# Fitting a minibinder to a bacterial nucleotidyltransferase domain

The surface covered by the binder was mainly helical, a strip of exposed phenylalanines bordered by charged side chains, with loops nearby. It belonged to a bacterial polymerase beta nucleotidyltransferase domain-containing protein.

Target sequence: MQQALTDIAKKHGIVLALKFGSSVTGQVHPGSDVDLAILLDRSHVTLHEHGELLQSLQPLFPDRELDLALINHADPLFLKKITDTCELLYGPPERLQALKLYAFKRYQDHRRFFEMEQEFAKRFLATARANR

Starting binder, 93 residues: MPGYTLEQIKDMLKRNRLLKEIMEHAVKNGYSKKDIKKLKELGRYSIAMSKRRVKYLEELLEDGEVEDIEEVKELIEEEKNIQKDLRELIKKL

The two are predicted to dock like this:
Amino acid sequence: MQQALTDIAKKHGIVLALKFGSSVTGQVHPGSDVDLAILLDRSHVTLHEHGELLQSLQPLFPDRELDLALINHADPLFLKKITDTCELLYGPPERLQALKLYAFKRYQDHRRFFEMEQEFAKRFLATARANR
Amino acid sequence: MPGYTLEQIKDMLKRNRLLKEIMEHAVKNGYSKKDIKKLKELGRYSIAMSKRRVKYLEELLEDGEVEDIEEVKELIEEEKNIQKDLRELIKKL
Repeated sequence: MQQALTDIAKKHGIVLALKFGSSVTGQVHPGSDVDLAILLDRSHVTLHEHGELLQSLQPLFPDRELDLALINHADPLFLKKITDTCELLYGPPERLQALKLYAFKRYQDHRRFFEMEQEFAKRFLATARANR
Repeated sequence: MPGYTLEQIKDMLKRNRLLKEIMEHAVKNGYSKKDIKKLKELGRYSIAMSKRRVKYLEELLEDGEVEDIEEVKELIEEEKNIQKDLRELIKKL
């Protein structure tokens, strides 16, 4: 498994491979998917490249359906959730720590602005009815 | 699941249209200096996030892996239009 994962990572440009979700927390049911988060060395892939990546990785989890998440563009809440619960399968631990710090900073920025937006929206909707 | 879904993009556009209305109201009615500063920050943040969604949508079109090309093109135009509107409103605040 580890050498096969290393070969796949070199072929497809994988920087990090992370196992997350119920497959890490031990809440696995018969037929449950394996959630795998992949950080690539590039910002996007074609549908064909995505399919090839999935085809290469699926044999490593022969009894379970692989659910593949490319995290180069993951939204801040999703990325934070992944990095809080993940198990490192491939890549340098230092790179994962950098990703965790990035995710935490992005999560904090998102939350602050979400709260500002909600406060303004609440006040505006409560008092302003320009079209009525 | 990773990146943006079209539904997430549509929801963010809806939120940015509301932000535009709020900023228009602030320009017309004169909010406090503290609130104006916050609205400018929020506007700049919202523009930055819109630019990221446009980049994502443009990459989808470039790769040719889009089921409904016209819907994606419409979303890109809507995102760019709201960015322009928010930039102009930040200047007026």

Binder helix 1 lay against target F114, F120 and F124, while helix 2 covered F113, M116 and F120 and reached the loop at H44. All structures and outcomes were computed, and none was tested by experiment. Each mutant was built from the template, the best design so far, and compared with it. Mutations always refer to the binder.

## K38->I, Y45->R and E65->D

This mutant ranked far worse than the starting design and could not be placed reliably on the target. In helix 2, K38 had rested on target M116 and F120, and Y45 on F113, while loop residue E65 was peripheral. Disturbed packing along helix 2 was a plausible cause.

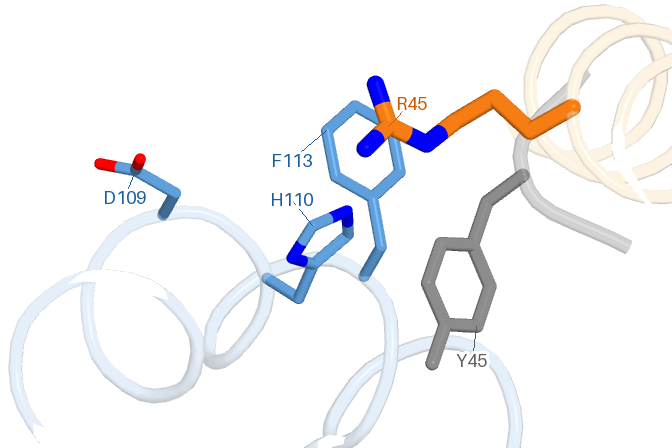
Y45->R beside target D109, H110 and F113, with the old side chain gray, the new one orange and target residues blue. Each close-up shows one of several predicted models, with close polar atoms joined by dashes; the text counts only contacts that most of the models share.

## D35->N and L42->F

The calculation disfavored this pair and found no dependable binding geometry. In helix 2, D35 had formed a salt bridge with target R123, and L42 had nestled among F113, M116 and E117. Neutral asparagine could not preserve that bridge, although its effect was not isolated.

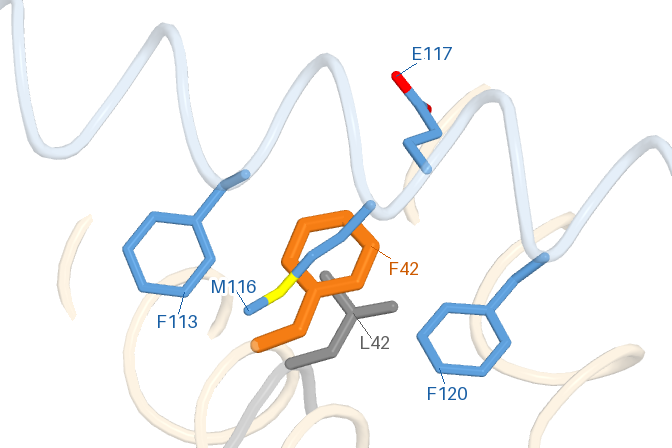
L42->F with target F113, M116, E117 and F120.

## Q8->K, E41->M and M49->E

This combination came out ahead in the prediction and became the template. In helix 2, position 41 traded a salt bridge with target R112 for nonpolar packing on F113. Position 49, previously unengaged, paired with target R106, and binder Y45, R52 and D63 also gained contacts. K8 in helix 1 had no lasting partner, so the helix 2 mutations seemed the likelier contributors.

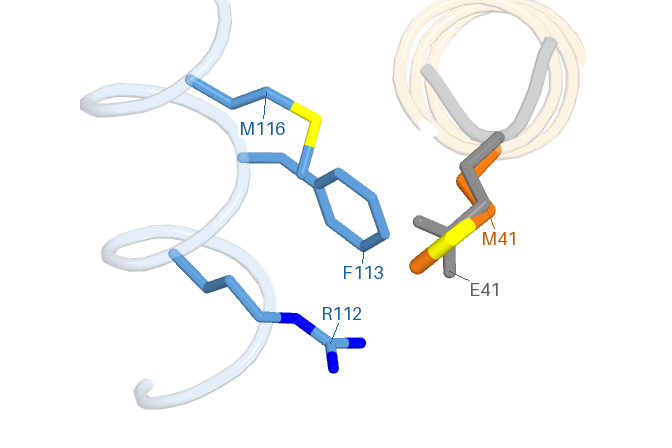
E41->M near target R112, F113 and M116.

## G3->S, E21->R and Y45->G

These mutations were predicted to be harmful. S3 in the N-terminal loop met target A74, and R21 in helix 1 kept the contact with F124. Glycine at 45, however, only grazed target F113, where tyrosine had covered both D109 and F113. Removing the ring probably cost packing and may have loosened the helix.

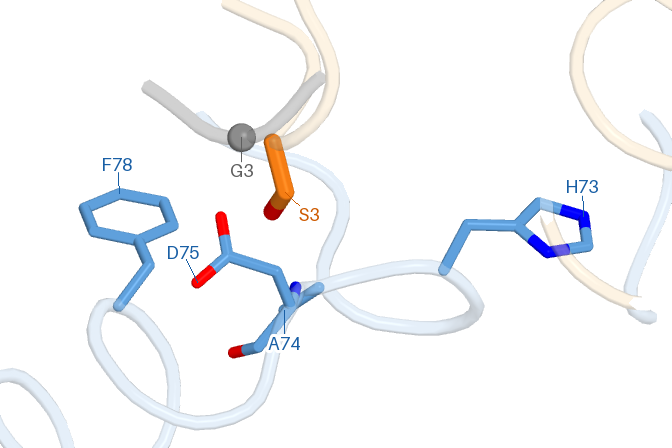
G3->S beside target H73, A74, D75 and F78.

## R15->A, E21->L and Y45->H

The mutant ranked worse than the template. Shortening R15 in helix 1 removed its salt bridge with target E117 and its packing on F114. H45 retained target F113 but not D109, while L21 still lay on F124. Either loss could have contributed.

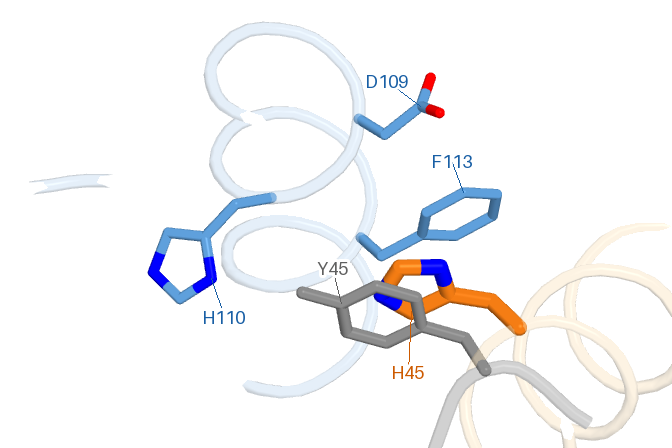
Y45->H with target D109, H110 and F113.

## M12->Y, E59->F and D63->S

The calculation favored this set, and it was carried forward. Late in helix 2, E59 had touched target H44 and hydrogen-bonded to H73. F59 instead packed against target H50 and H73, whose rings plausibly suited an aromatic partner. S63 gave up contacts with target H44 and T46, and Y12 in helix 1 merely brushed H110.

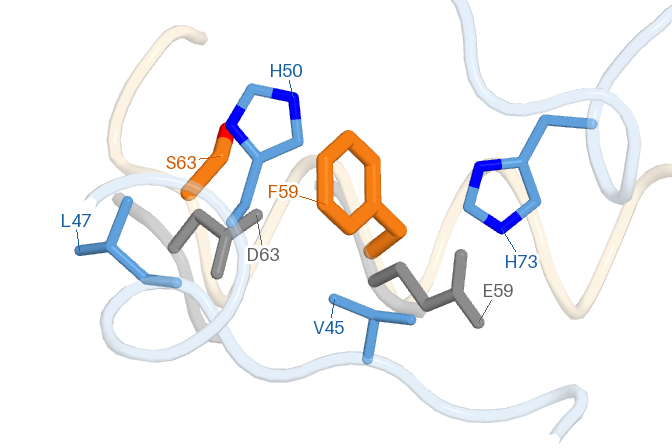
E59->F and D63->S near target V45, L47, H50 and H73, with the old binder superimposed on the new pose.

## E21->L, K38->R and L42->F

These changes were predicted to be harmless but offered no advantage, so the template stayed. All three positions kept their packing partners. R38 added a salt bridge with target E119 but approached the positive R123, perhaps cancelling the benefit. The tolerance of F42 here cast suspicion on D35->N in the earlier pair.

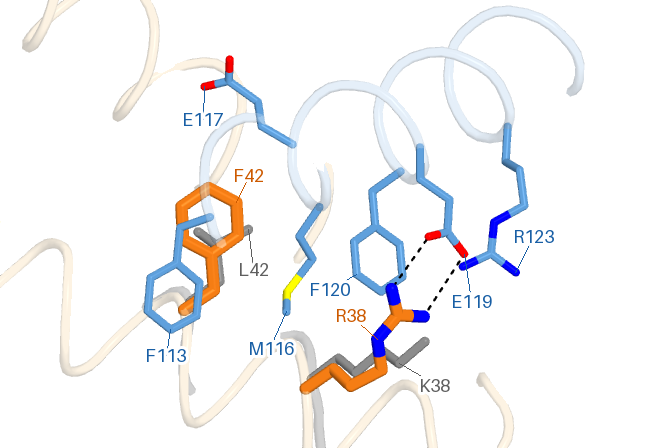
L42->F and K38->R among target F113, M116, E117, E119, F120 and R123.

## H25->V, E49->Q and E62->K

This mutant came out behind in the prediction. Neutral Q49 lost the salt bridge with target R106, and V25 in helix 1 scarcely reached F124, on which histidine had rested. Position 62 in helix 2 made only glancing contact before and after, making the other two the likelier causes.

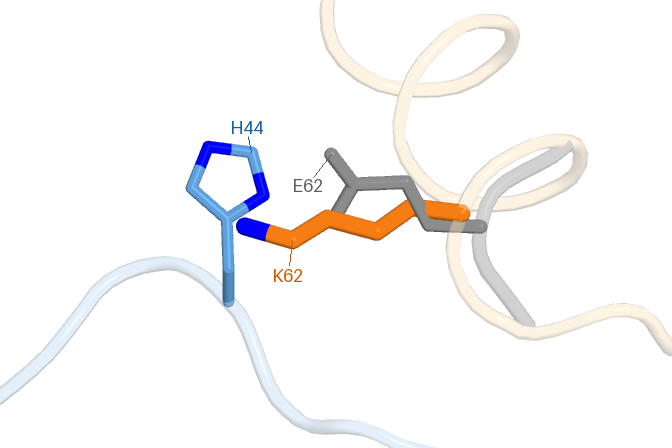
E62->K beside target H44, with the old binder superimposed on the new pose.

## R15->N, D35->Y and Y45->W

Together these were expected to reduce affinity greatly, and no trustworthy complex emerged. The binder lost the charges that had paired with target E117 and R123, and carried a larger ring at the position facing D109 and F113. Their separate effects could not be resolved.

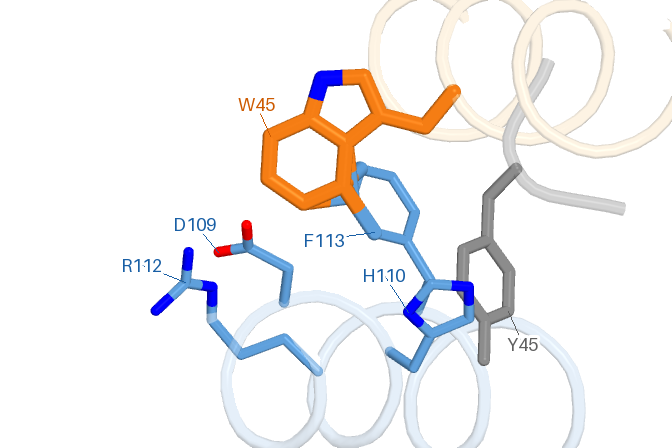
Y45->W with target D109, H110, R112 and F113.

## K38->R, M41->R and R52->E

This mutant ranked level with the template and was not retained. In helix 2, E52 removed a positive charge from beside target R106 and hydrogen-bonded to H73 instead of Y102. R41, though, left target F113 and neared the like-charged R112, while R38 again met both E119 and R123. Gains and losses may have balanced.

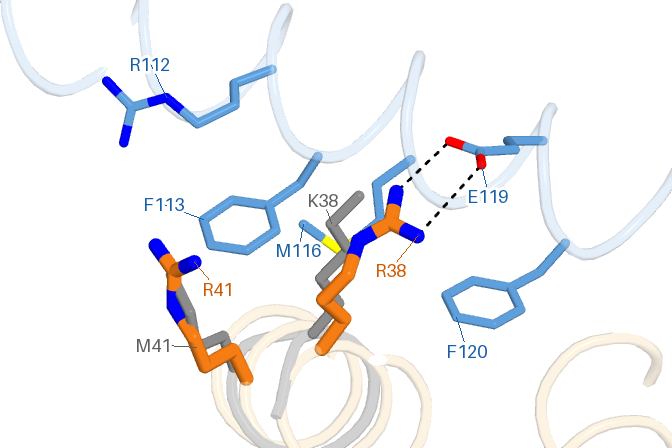
K38->R and M41->R near target R112, F113, M116, E119 and F120.

## L18->W and Y45->Q

The calculation strongly disfavored this pair. W18 in helix 1 kept leucine's partners, target F124 and L125, while Q45 kept F113 but lost D109. Binder Y4 and Y56 also lost contact with target H73. The contacts hardly explained so large a drop, though extra bulk at 18 or the missing ring at 45 might have impaired the fit.

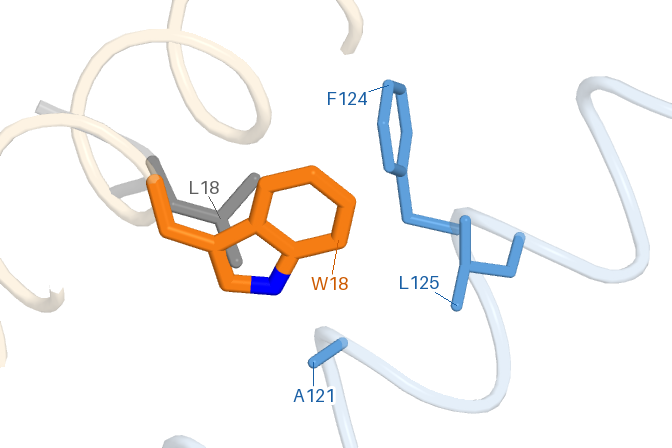
L18->W against target A121, F124 and L125.

## H25->N and V66->A

This pair ranked better and entered the template. N25 lay against target F124 as histidine had, and loop position 66 had no persistent target contact in either form. The contacts did not explain the gain.

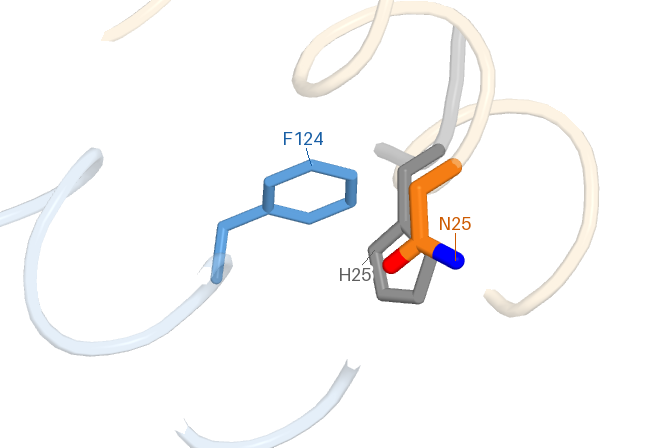
H25->N beside target F124.

## R15->H, D35->E and L42->E

The mutant fell far behind in the prediction, and its placement was uncertain. E42 put an acid where leucine had met target F113, M116 and the acidic E117, probably a poor match in both polarity and charge. The other mutations altered the binder's salt-bridge partners for target E117 and R123.

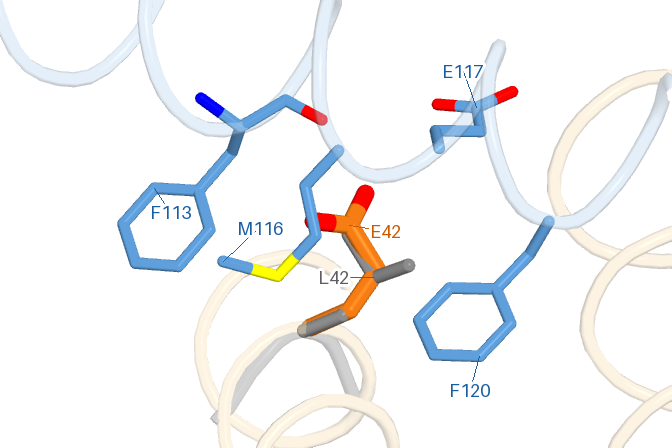
L42->E with target F113, M116, E117 and F120, the mutant overlaid on the earlier design's pose.

## M1->Q, P2->I and G3->Y

Rewriting the N-terminal loop was predicted to be harmful. The old residues had only skimmed the surface, whereas Q1 packed against target D67 and A69, and Y3 against F78. Yet binder Y4 lost its backbone hydrogen bond to target D75, and binder R52 and F59 lost packing contacts, possibly outweighing the additions.

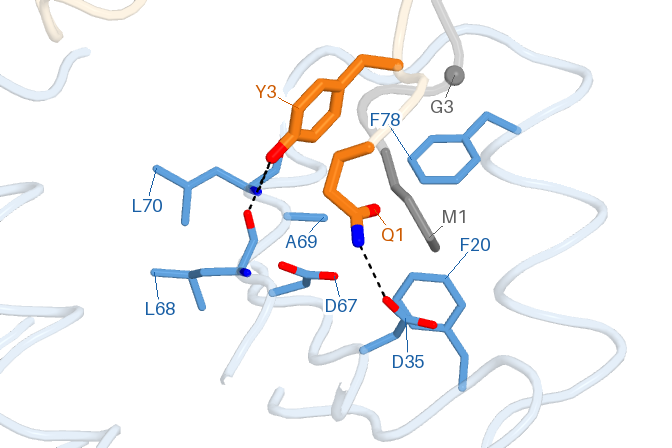
M1->Q and G3->Y near target D67, A69, L70 and F78.

## M1->G, S46->K and L60->I

These mutations were expected to enhance affinity and were kept. In helix 2, K46 reached target E117 and formed a salt bridge where serine had made no stable contact. G1 and I60 had no lasting partners, but binder P2 gained a backbone hydrogen bond with target D75, and both P2 and Y4 settled on target A74. The new charge pair and the loop contacts could each have helped.

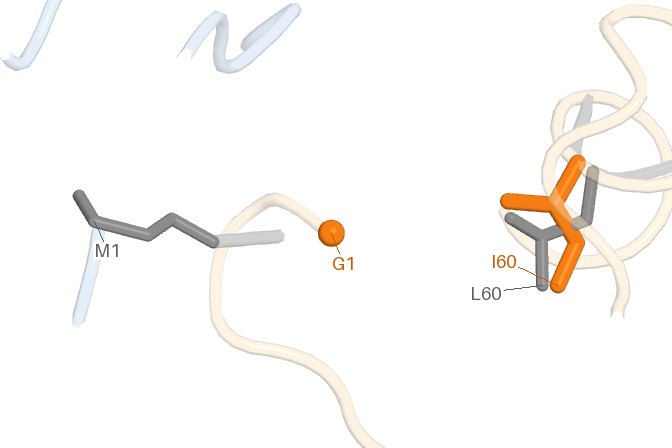
M1->G and L60->I, with the old binder superimposed on the new pose and no target residue near enough to draw.

## L18->F, N25->Q and E49->K

This mutant ranked far worse. K49 replaced the salt bridge to target R106 with a meeting of positive charges, the most evident liability. F18 added target A121 to its partners and Q25 kept F124, but binder K8 lost a salt bridge it had by then formed with target D75.

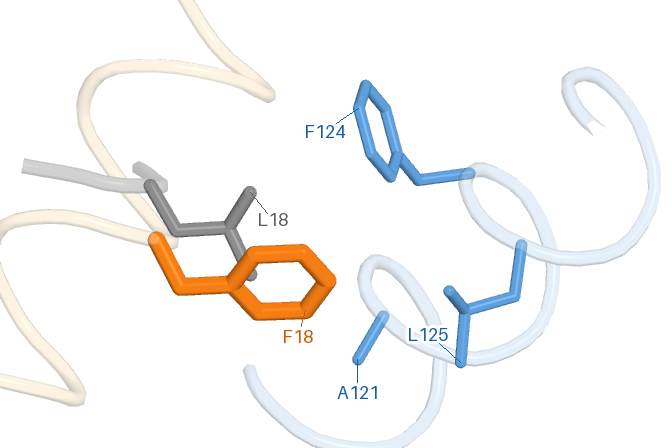
L18->F against target A121, F124 and L125.

## Y4->M, E21->W and K38->F

The calculation disfavored this set. M4 held target D75 but not A74, and neighboring binder P2 lost its contacts with both. Despite its size, W21 only brushed target F124, while F38 kept lysine's packing on M116 and F120. A less settled N-terminal loop was one possible explanation.

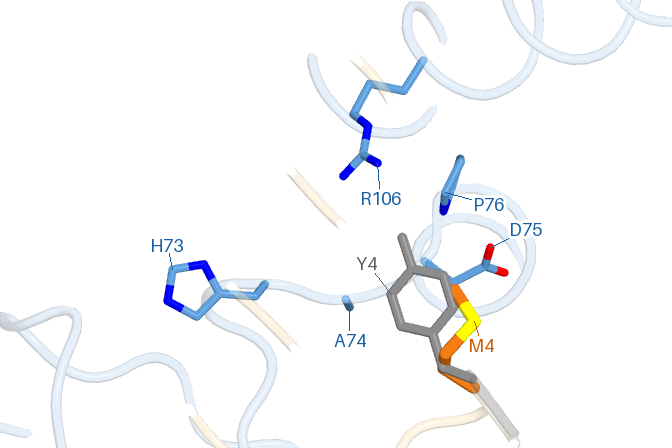
Y4->M near target H73, A74, D75, P76 and R106.

## The best design and what the predictions favored

The best design ranked far better than the start. It carried M1->G, Q8->K, M12->Y, H25->N, E41->M, S46->K, M49->E, E59->F, L60->I, D63->S and V66->A.

Final sequence: GPGYTLEKIKDYLKRNRLLKEIMENAVKNGYSKKDIKKLKMLGRYKIAESKRRVKYLEFILESGEAEDIEEVKELIEEEKNIQKDLRELIKKL

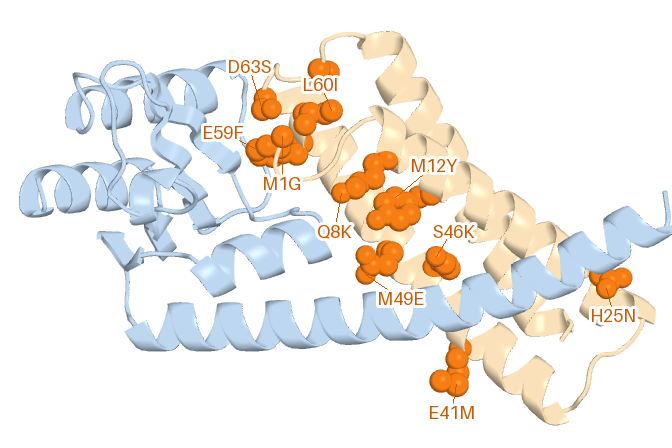
The final complex, with the target pale blue, the binder pale orange and side chains that differ from the start as orange spheres.

The predictions favored aliphatic side chains over the target's phenylalanine strip: binder L18 and I22 on target F124, L39 on F120, and M41 and L42 on F113. Rings suited binder position 45, as tyrosine over target F113, and position 59, as phenylalanine by H73. Binder P2 and Y4 held the target loop at A74 and D75.

Around this core, the favored designs matched charges, pairing binder R15 and K46 with target E117, binder D35 with target R123, and binder E49 with target R106.

Because mutations came in groups, individual roles remained inferences. Still, every mutant that replaced binder R15, L18, D35, Y45 or E49 ranked lower. The predictions argued for keeping those residues, and particularly against a larger side chain at 18, an acid at 42 or a positive charge at 49.